# Antibody variants at the FliW interface

A valine on a loop of the flagellar assembly factor FliW offers a small, nonpolar surface that both chains of this antibody Fv reach. The surrounding site, mostly loops, mixes hydrophobic side chains with arginines and acidic residues.

Target sequence: MFILRLFSPAFGEIEADESQIFSFPEGLPGFSHLKKFLLIRHRDNSPFFFLIAIDEPEIYFILIEPSRLLADYHVELSCEQQGLLHLSEETPVLSLNIVRIPPEAKEMIINLKAPVVFNLQEKIARQIILDADYPVRYPIPLSKVKEKADAGTK

Starting design: VH: QVQLQQSGPGLVKPSQTLSLTCAISGDSVSSKEAAWNWIRQSPSRGLEWLGRTYYRSNWWNDYAESVKSRITINPDTSKNQFSLQLNSVTPEDTAVYYCARDLYDHGNYRGAFDIWGQGTMVTVSS VL: DIQMTQSPSSLSASVGDRVTITCRTSQRISSYLHWYQQKPGKAPKLLIYTVSTLQSGVPSRFSGSGSGTDFTLTISSLQPEDFATYYCQQSDTFGQGTKVEIK

The predicted pose of the binder on its target:
């Protein structure tokens, strides 16, 4: 077992093991040079995750698990996309969506069109553009996020 | 309101260096939400992306393979501008050159050019 | 390399016509597809980004759709100011353009 130690201005000192590190073969759009990211959950029962660039730890993304908020949202990958992620029927997969919270906004903006899909076995991930007609900018009130999170803990 | 203003000579001799500058108003060349691009247009090749410079925690460049050995794009934070240098030009480099912004929107990097400079016609001729 | 082919290369249409322009890629693209309008002597203008999202200030008669390798720009009722050349783009690649001319 190998423990990674890393300092991020936003998160301070972070200790994480290898199982939390994902390789992004093509990086993320706009950040194609960043090939390795640390994925951490915000806290227990939170739908939020942070995706932190290992080589530039001041760069991070906020991700949300959409199944906690949007029951009808479905990630369906083409055969080609499954191949790019080395997926088979039994491969454990995590799908998360990038979120933006504008300054002083009472809502967050979810990219439903292009989830970040994680192969949990091989530790590779990619942002995938879905064929389904989902919006790139899906606003949702922050009060609704808290309401659903509270319901989930009960 | 964001505007891009280009400047530079419109005539360059073969084998010399093409140099253009794009001044930015209403935004910062070091914006973590943007990337700053050069694109050219000619009748024979149409619209052709050449490269970009952008700041995240450091400065980065991406260059098109077709020009990678000859191109340099530099930001100038004190003047809030960015430049294009294309070495060893030939008549095939004759084109209208545009600077353009693409916008990164907190994980919604679109790769679309939403603001363009006015264009600079550059002729490579003796 | 991904090839992007627009159809038709040019068309003639009248004001009020419904115009459809297609962009086909040689393989499935892993980035967003965008549409631009360009008038002679002017820089391209972004119309639609991420396949179907209208850029601010663009009239609602413009729409985009598509997935995989096939994408479409539609002008529901052509106006005099819409006579221009239209380009699709993804990543670092542009289509060859479609010129829309007055009949």

All structures here are models, and all binding effects are predicted from them rather than measured. Numbering is sequential along each chain. Antibody residues are marked VH or VL, and unmarked residues belong to FliW. Each variant is compared with the parent, the best design so far.

## In and around CDR-L2

Variant VL Y49V shows essentially no change in predicted affinity. Neither tyrosine nor valine holds a steady contact with FliW from this framework position, which may explain why the ring is dispensable. The parent keeps its tyrosine.

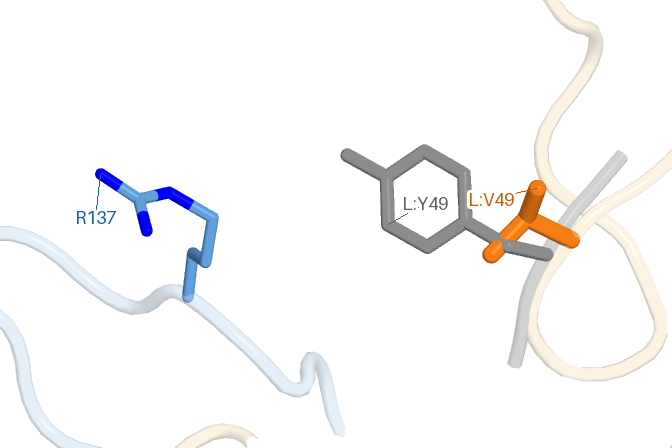
VL Y49V with FliW Arg137, showing the old side chain in gray, the new in orange and the target in blue. Throughout, dashed lines are the polar contacts of just the one model drawn; a bond that most other predictions lack is treated as absent in the text.

Swap in VL T50M and the Fv is predicted to bind much like the parent. Methionine rests against Val136 as threonine does, and its extra length finds no new partner. The change is not kept.

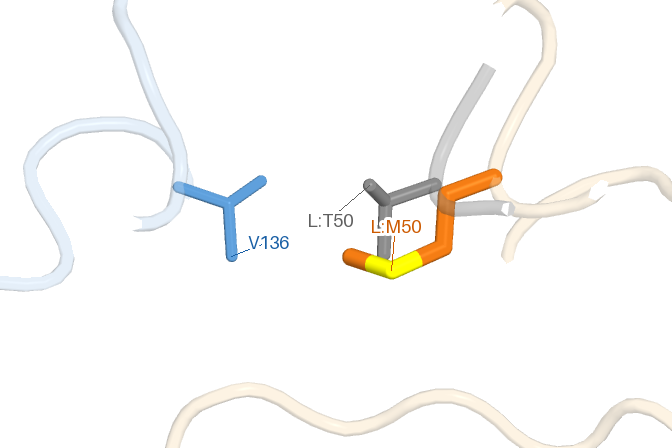
VL T50M with FliW Val136.

In the models, the VL T50V variant seems to bind about as strongly as the parent. Valine replaces threonine's hydroxyl with a methyl and still touches Val136, so removing polarity alone appears to offer little. The parent stays.

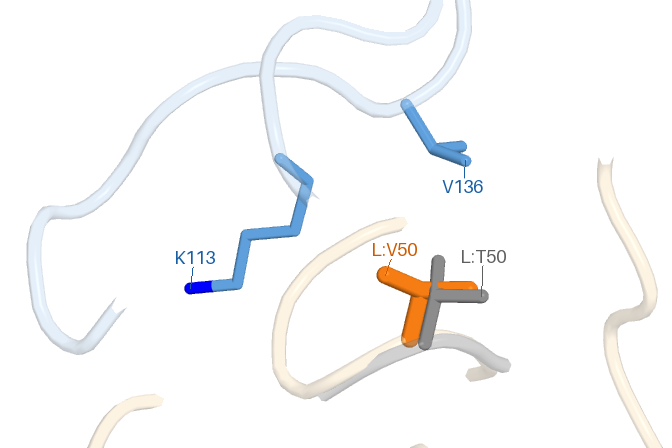
VL T50V with FliW Lys113 and Val136.

Variant VL T50A brings a gain in predicted affinity and becomes the parent. Alanine maintains the Val136 contact with only a methyl group. No new interaction explains the gain, though a smaller side chain may let the loop settle more comfortably.

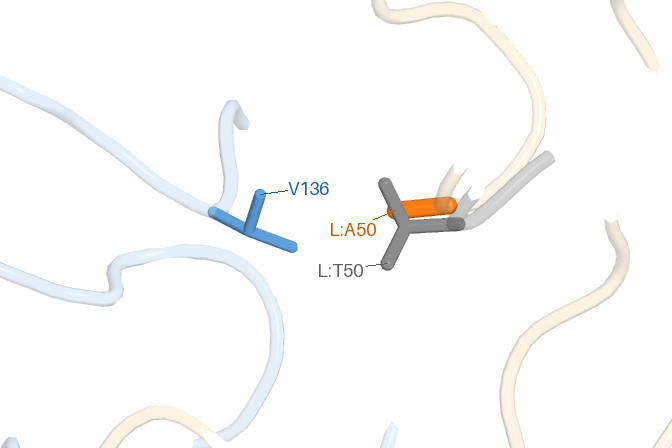
VL T50A with FliW Val136.

Swap in VL A50K and predicted binding is far weaker. Alanine sits against Val136, whereas the lysine variant has no reliable bound arrangement to inspect. A charge beside that nonpolar surface is a plausible cause, and alanine stays.

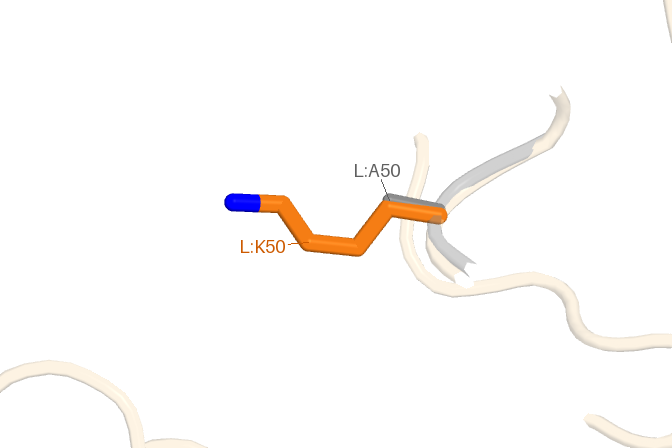
VL A50K, with the parent overlaid on the variant's pose and no FliW residue near enough to draw.

The VL A50W variant seems, by prediction, to bind slightly less strongly than the parent and is set aside. Tryptophan covers Val136 and reaches Arg137, but VL Tyr32 loses its hydrogen bond to Asn111. The position apparently tolerates uncharged bulk without profiting from it.

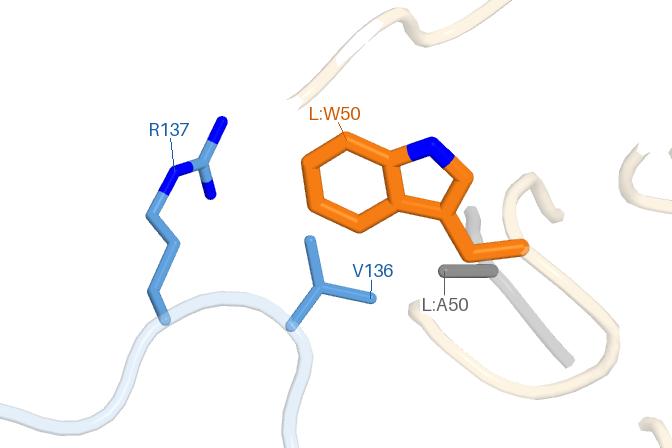
VL A50W with FliW Val136 and Arg137.

## CDR-H3, the arginines and Val136

Variant VH D105Q shows a large loss in predicted affinity and is dropped. The parent's aspartate forms a salt bridge with Arg100, and with glutamine the Fv cannot be placed with confidence. A neutral amide is probably a poor substitute for the carboxylate.

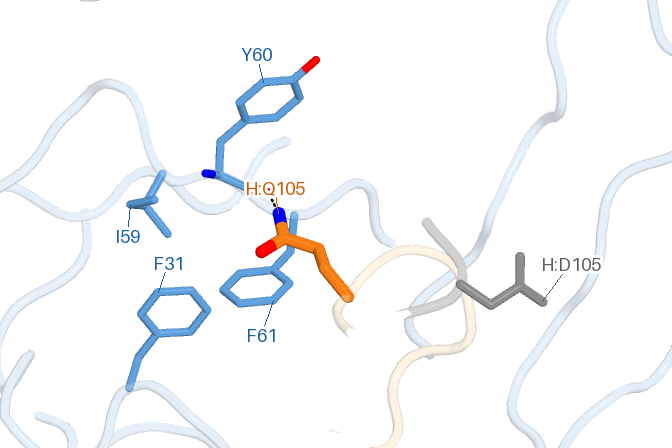
VH D105Q, with the parent overlaid on the variant's pose and FliW Phe31, Ile59, Tyr60 and Phe61 drawn.

Swap in VH D105M and the Fv ends up a far weaker binder in the models. Methionine cannot replace the salt bridge to Arg100, and again no dependable pose emerges. This also suggests that the negative charge matters, and the parent stands.

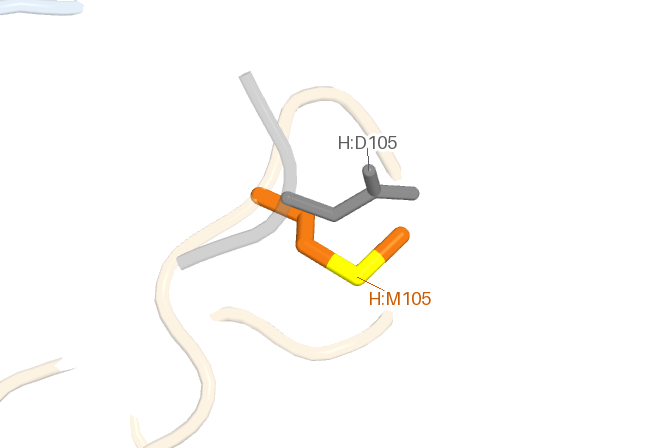
VH D105M, with the parent overlaid on the variant's pose and no FliW residue within drawing range.

The VH D105E variant is predicted to bind more strongly than the parent and replaces it. Where aspartate pairs with Arg100, glutamate forms a salt bridge with Arg137 and lies against it. The extra methylene may carry the same charge to a better position.

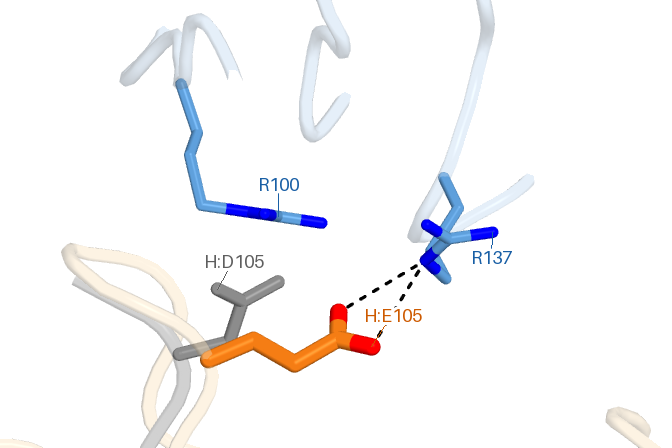
VH D105E with FliW Arg100 and Arg137.

Variant VH R110W gives a probable loss in predicted affinity and is not kept. Arginine has no steady partner, while tryptophan reaches Val136. However, VL Tyr32 leaves that valine and VH Asn108 loses its hydrogen bond to Asn111, suggesting that the indole crowds its neighbours.

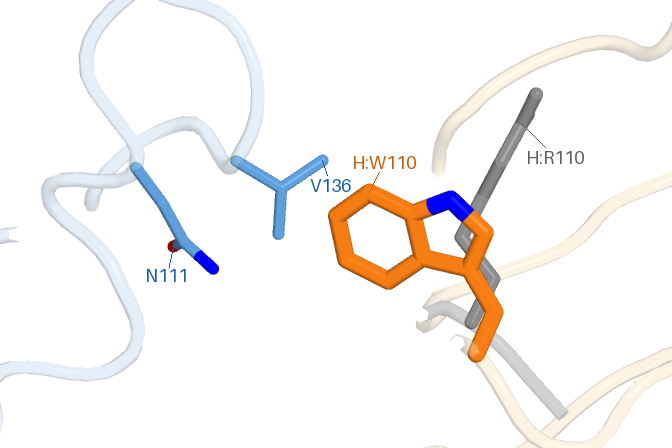
VH R110W with FliW Asn111 and Val136.

Swap in VH R110Y and the result is a stronger predicted binder, which becomes the parent. Tyrosine also adds a contact with Val136, this time with nothing lost elsewhere. A single ring seems to fit the space better than tryptophan's fused pair.

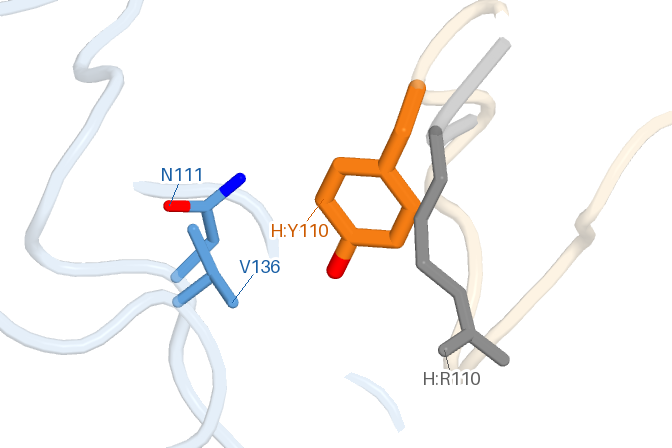
VH R110Y with FliW Asn111 and Val136.

## CDR-L1 and CDR-H2

In the models, the VL Y32H variant seems to bind less strongly than the parent. Tyrosine hydrogen-bonds to Asn111 and lies across Ala114, Ile129 and Val136, whereas histidine retains only Ile129. The smaller ring probably cannot span this patch, and tyrosine stays.

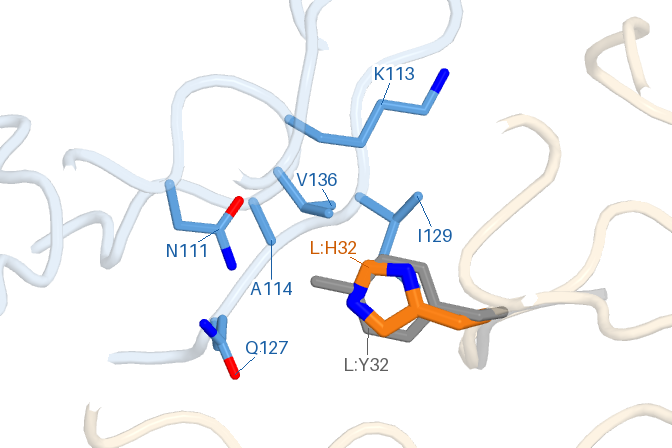
VL Y32H with FliW Asn111, Ala114, Ile129 and Val136.

Variant VH R56Q shows a large drop in computed affinity and is discarded. The parent's arginine leans on the rings of Phe31 and His33. The glutamine variant yields no trustworthy pose, so its contacts cannot explain the size of the loss.

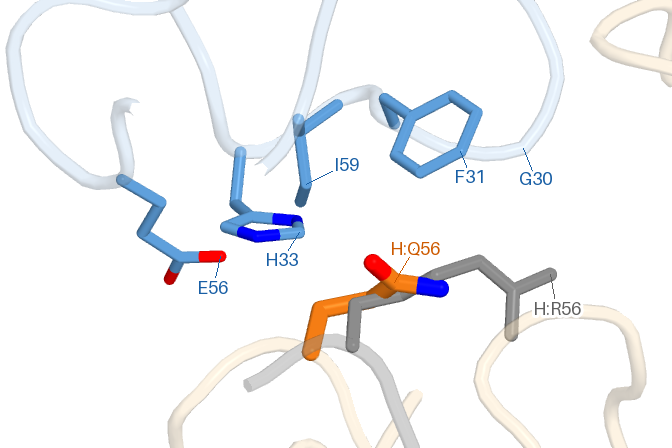
VH R56Q with FliW Gly30, Phe31, His33, Glu56 and Ile59.

## The middle of CDR-H3, and CDR-H1

Swap in VH H106N together with VH N108T and predicted binding weakens. VH Asn106 trades histidine's contact with Arg100 for Ile109, Arg137 and a hydrogen bond to the Val136 backbone. VH Thr108 only grazes Ile98 and Asn111, losing asparagine's hydrogen bond to the latter. Either change could be responsible, and neither is kept.

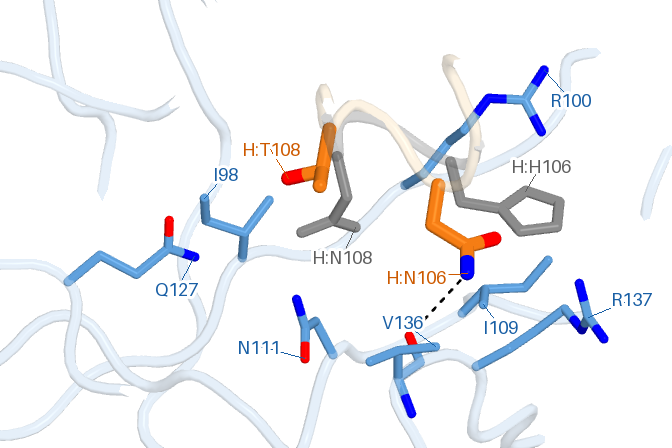
VH H106N and VH N108T with FliW Ile98, Arg100, Ile109, Asn111, Val136 and Arg137.

The variant combining VH K32R and VH H106T is expected to bind more strongly than the parent, and both changes carry forward. VH Arg32 brushes Phe31, Glu58 and Ile59, where lysine has no steady contact. VH Thr106 rests on Arg100 as histidine does. These modest differences do not reveal which change helps.

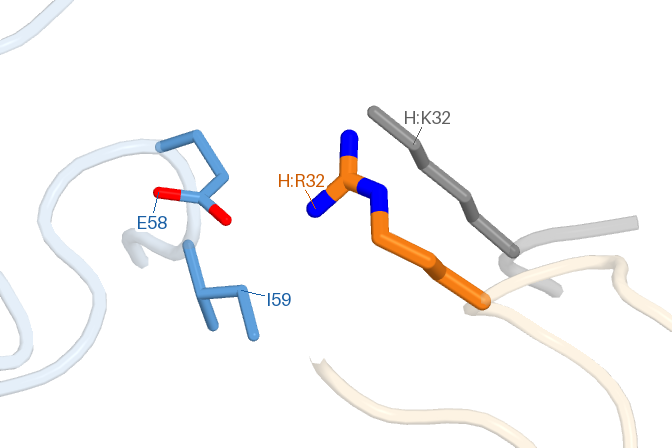
VH K32R with FliW Glu58 and Ile59.

## The acidic patches and their surroundings

Variant VH R56T leaves predicted affinity about the same, and the parent stays. Arginine touches Phe31 and His33 and hydrogen-bonds to the Gly30 backbone. Threonine keeps Phe31, adds Ile59 and hydrogen-bonds to Glu56. A positive charge thus appears unnecessary here, with threonine perhaps finding compensation that glutamine cannot.

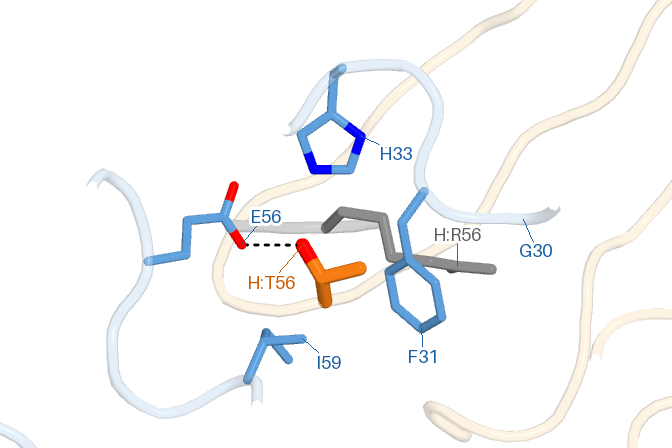
VH R56T with FliW Gly30, Phe31, His33, Glu56 and Ile59.

Swap in VH N108L with VL R28H and the Fv ends up a far weaker predicted binder. Leucine meets Ile98 but gives up the hydrogen bond to Asn111. Histidine touches Gln81 and hydrogen-bonds to Glu80, in place of arginine's salt bridge with Asp131. Both lost polar links may matter, but their effects cannot be separated. Neither change is kept.

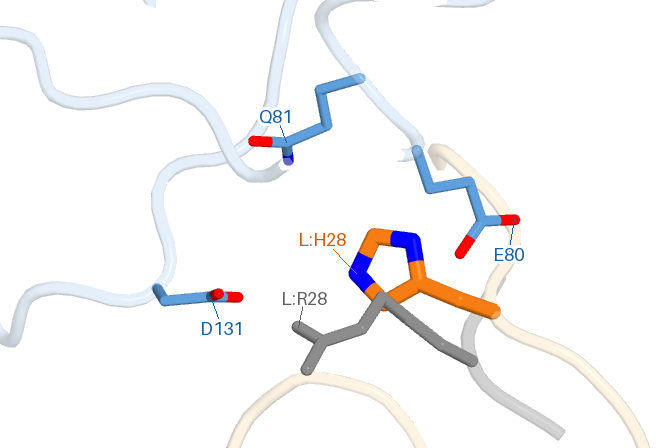
VL R28H with FliW Glu80, Gln81 and Asp131.

The variant with VH W60Y and VL S30N seems, by prediction, to bind slightly more strongly than the parent, and both changes are kept. Tyrosine preserves tryptophan's contact with His33 and adds a hydrogen bond to Glu56. Where serine only skims Leu84 and Ile129, asparagine hydrogen-bonds to the backbone of Gln127 and Ile129. VL Arg28 also gains a salt bridge with Glu80. The added polar contacts plausibly help, though neither change is tested alone.

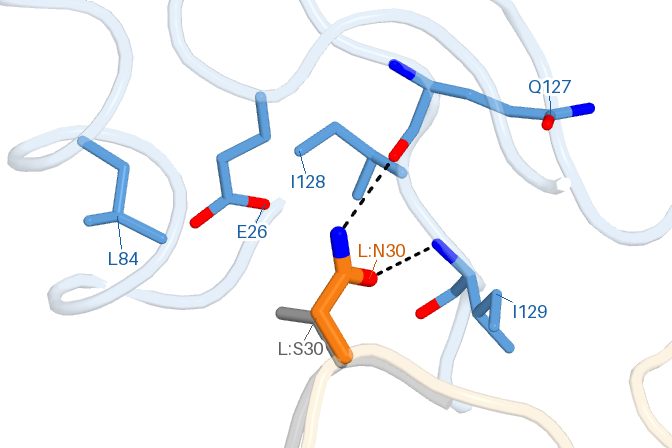
VL S30N with FliW Leu84, Gln127, Ile128 and Ile129.

## The whole interface

The best design overall carries VH K32R, W60Y, D105E, H106T and R110Y, with VL S30N and T50A. It is predicted to bind far better than the start, and its interface is modelled with confidence.

Final design: VH: QVQLQQSGPGLVKPSQTLSLTCAISGDSVSSREAAWNWIRQSPSRGLEWLGRTYYRSNWYNDYAESVKSRITINPDTSKNQFSLQLNSVTPEDTAVYYCARDLYETGNYYGAFDIWGQGTMVTVSS VL: DIQMTQSPSSLSASVGDRVTITCRTSQRINSYLHWYQQKPGKAPKLLIYAVSTLQSGVPSRFSGSGSGTDFTLTISSLQPEDFATYYCQQSDTFGQGTKVEIK

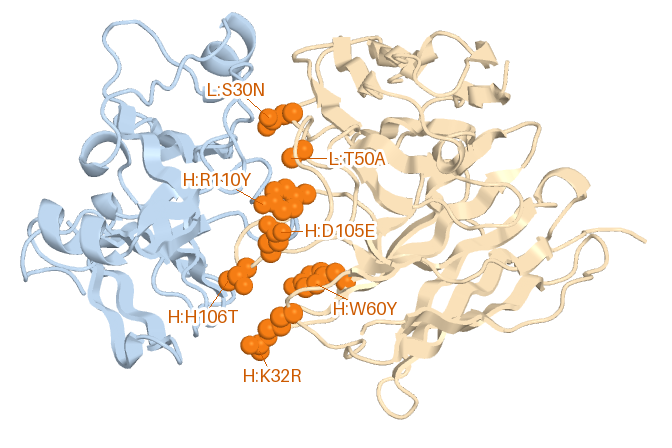
The final complex, with FliW in pale blue, the Fv in pale orange and side chains that differ from the start as orange spheres.

The predictions favor an acid at VH 105, facing FliW's arginines, with glutamate ahead of aspartate. Around Val136 they favor a small alanine at VL 50 and tyrosines at VH 110 and VL 32. They also support keeping VH Asn108 on Asn111 and VL Arg28 on Asp131, although that evidence comes from paired changes. The same caution applies to VH Thr106 on Arg100, VH Tyr60 on His33 and Glu56, VL Asn30 on the target backbone, and VH Arg32, which forms a salt bridge with Glu58 in the final model. Against Phe31, VH 56 accepts arginine or threonine.

The predictions argue most strongly against a neutral side chain at VH 105, lysine at VL 50, glutamine at VH 56 and the pairing of VH Leu108 with VL His28. They also disfavor histidine at VL 32 and, less firmly, tryptophan beside Val136, where its added contacts come with losses for neighbouring residues.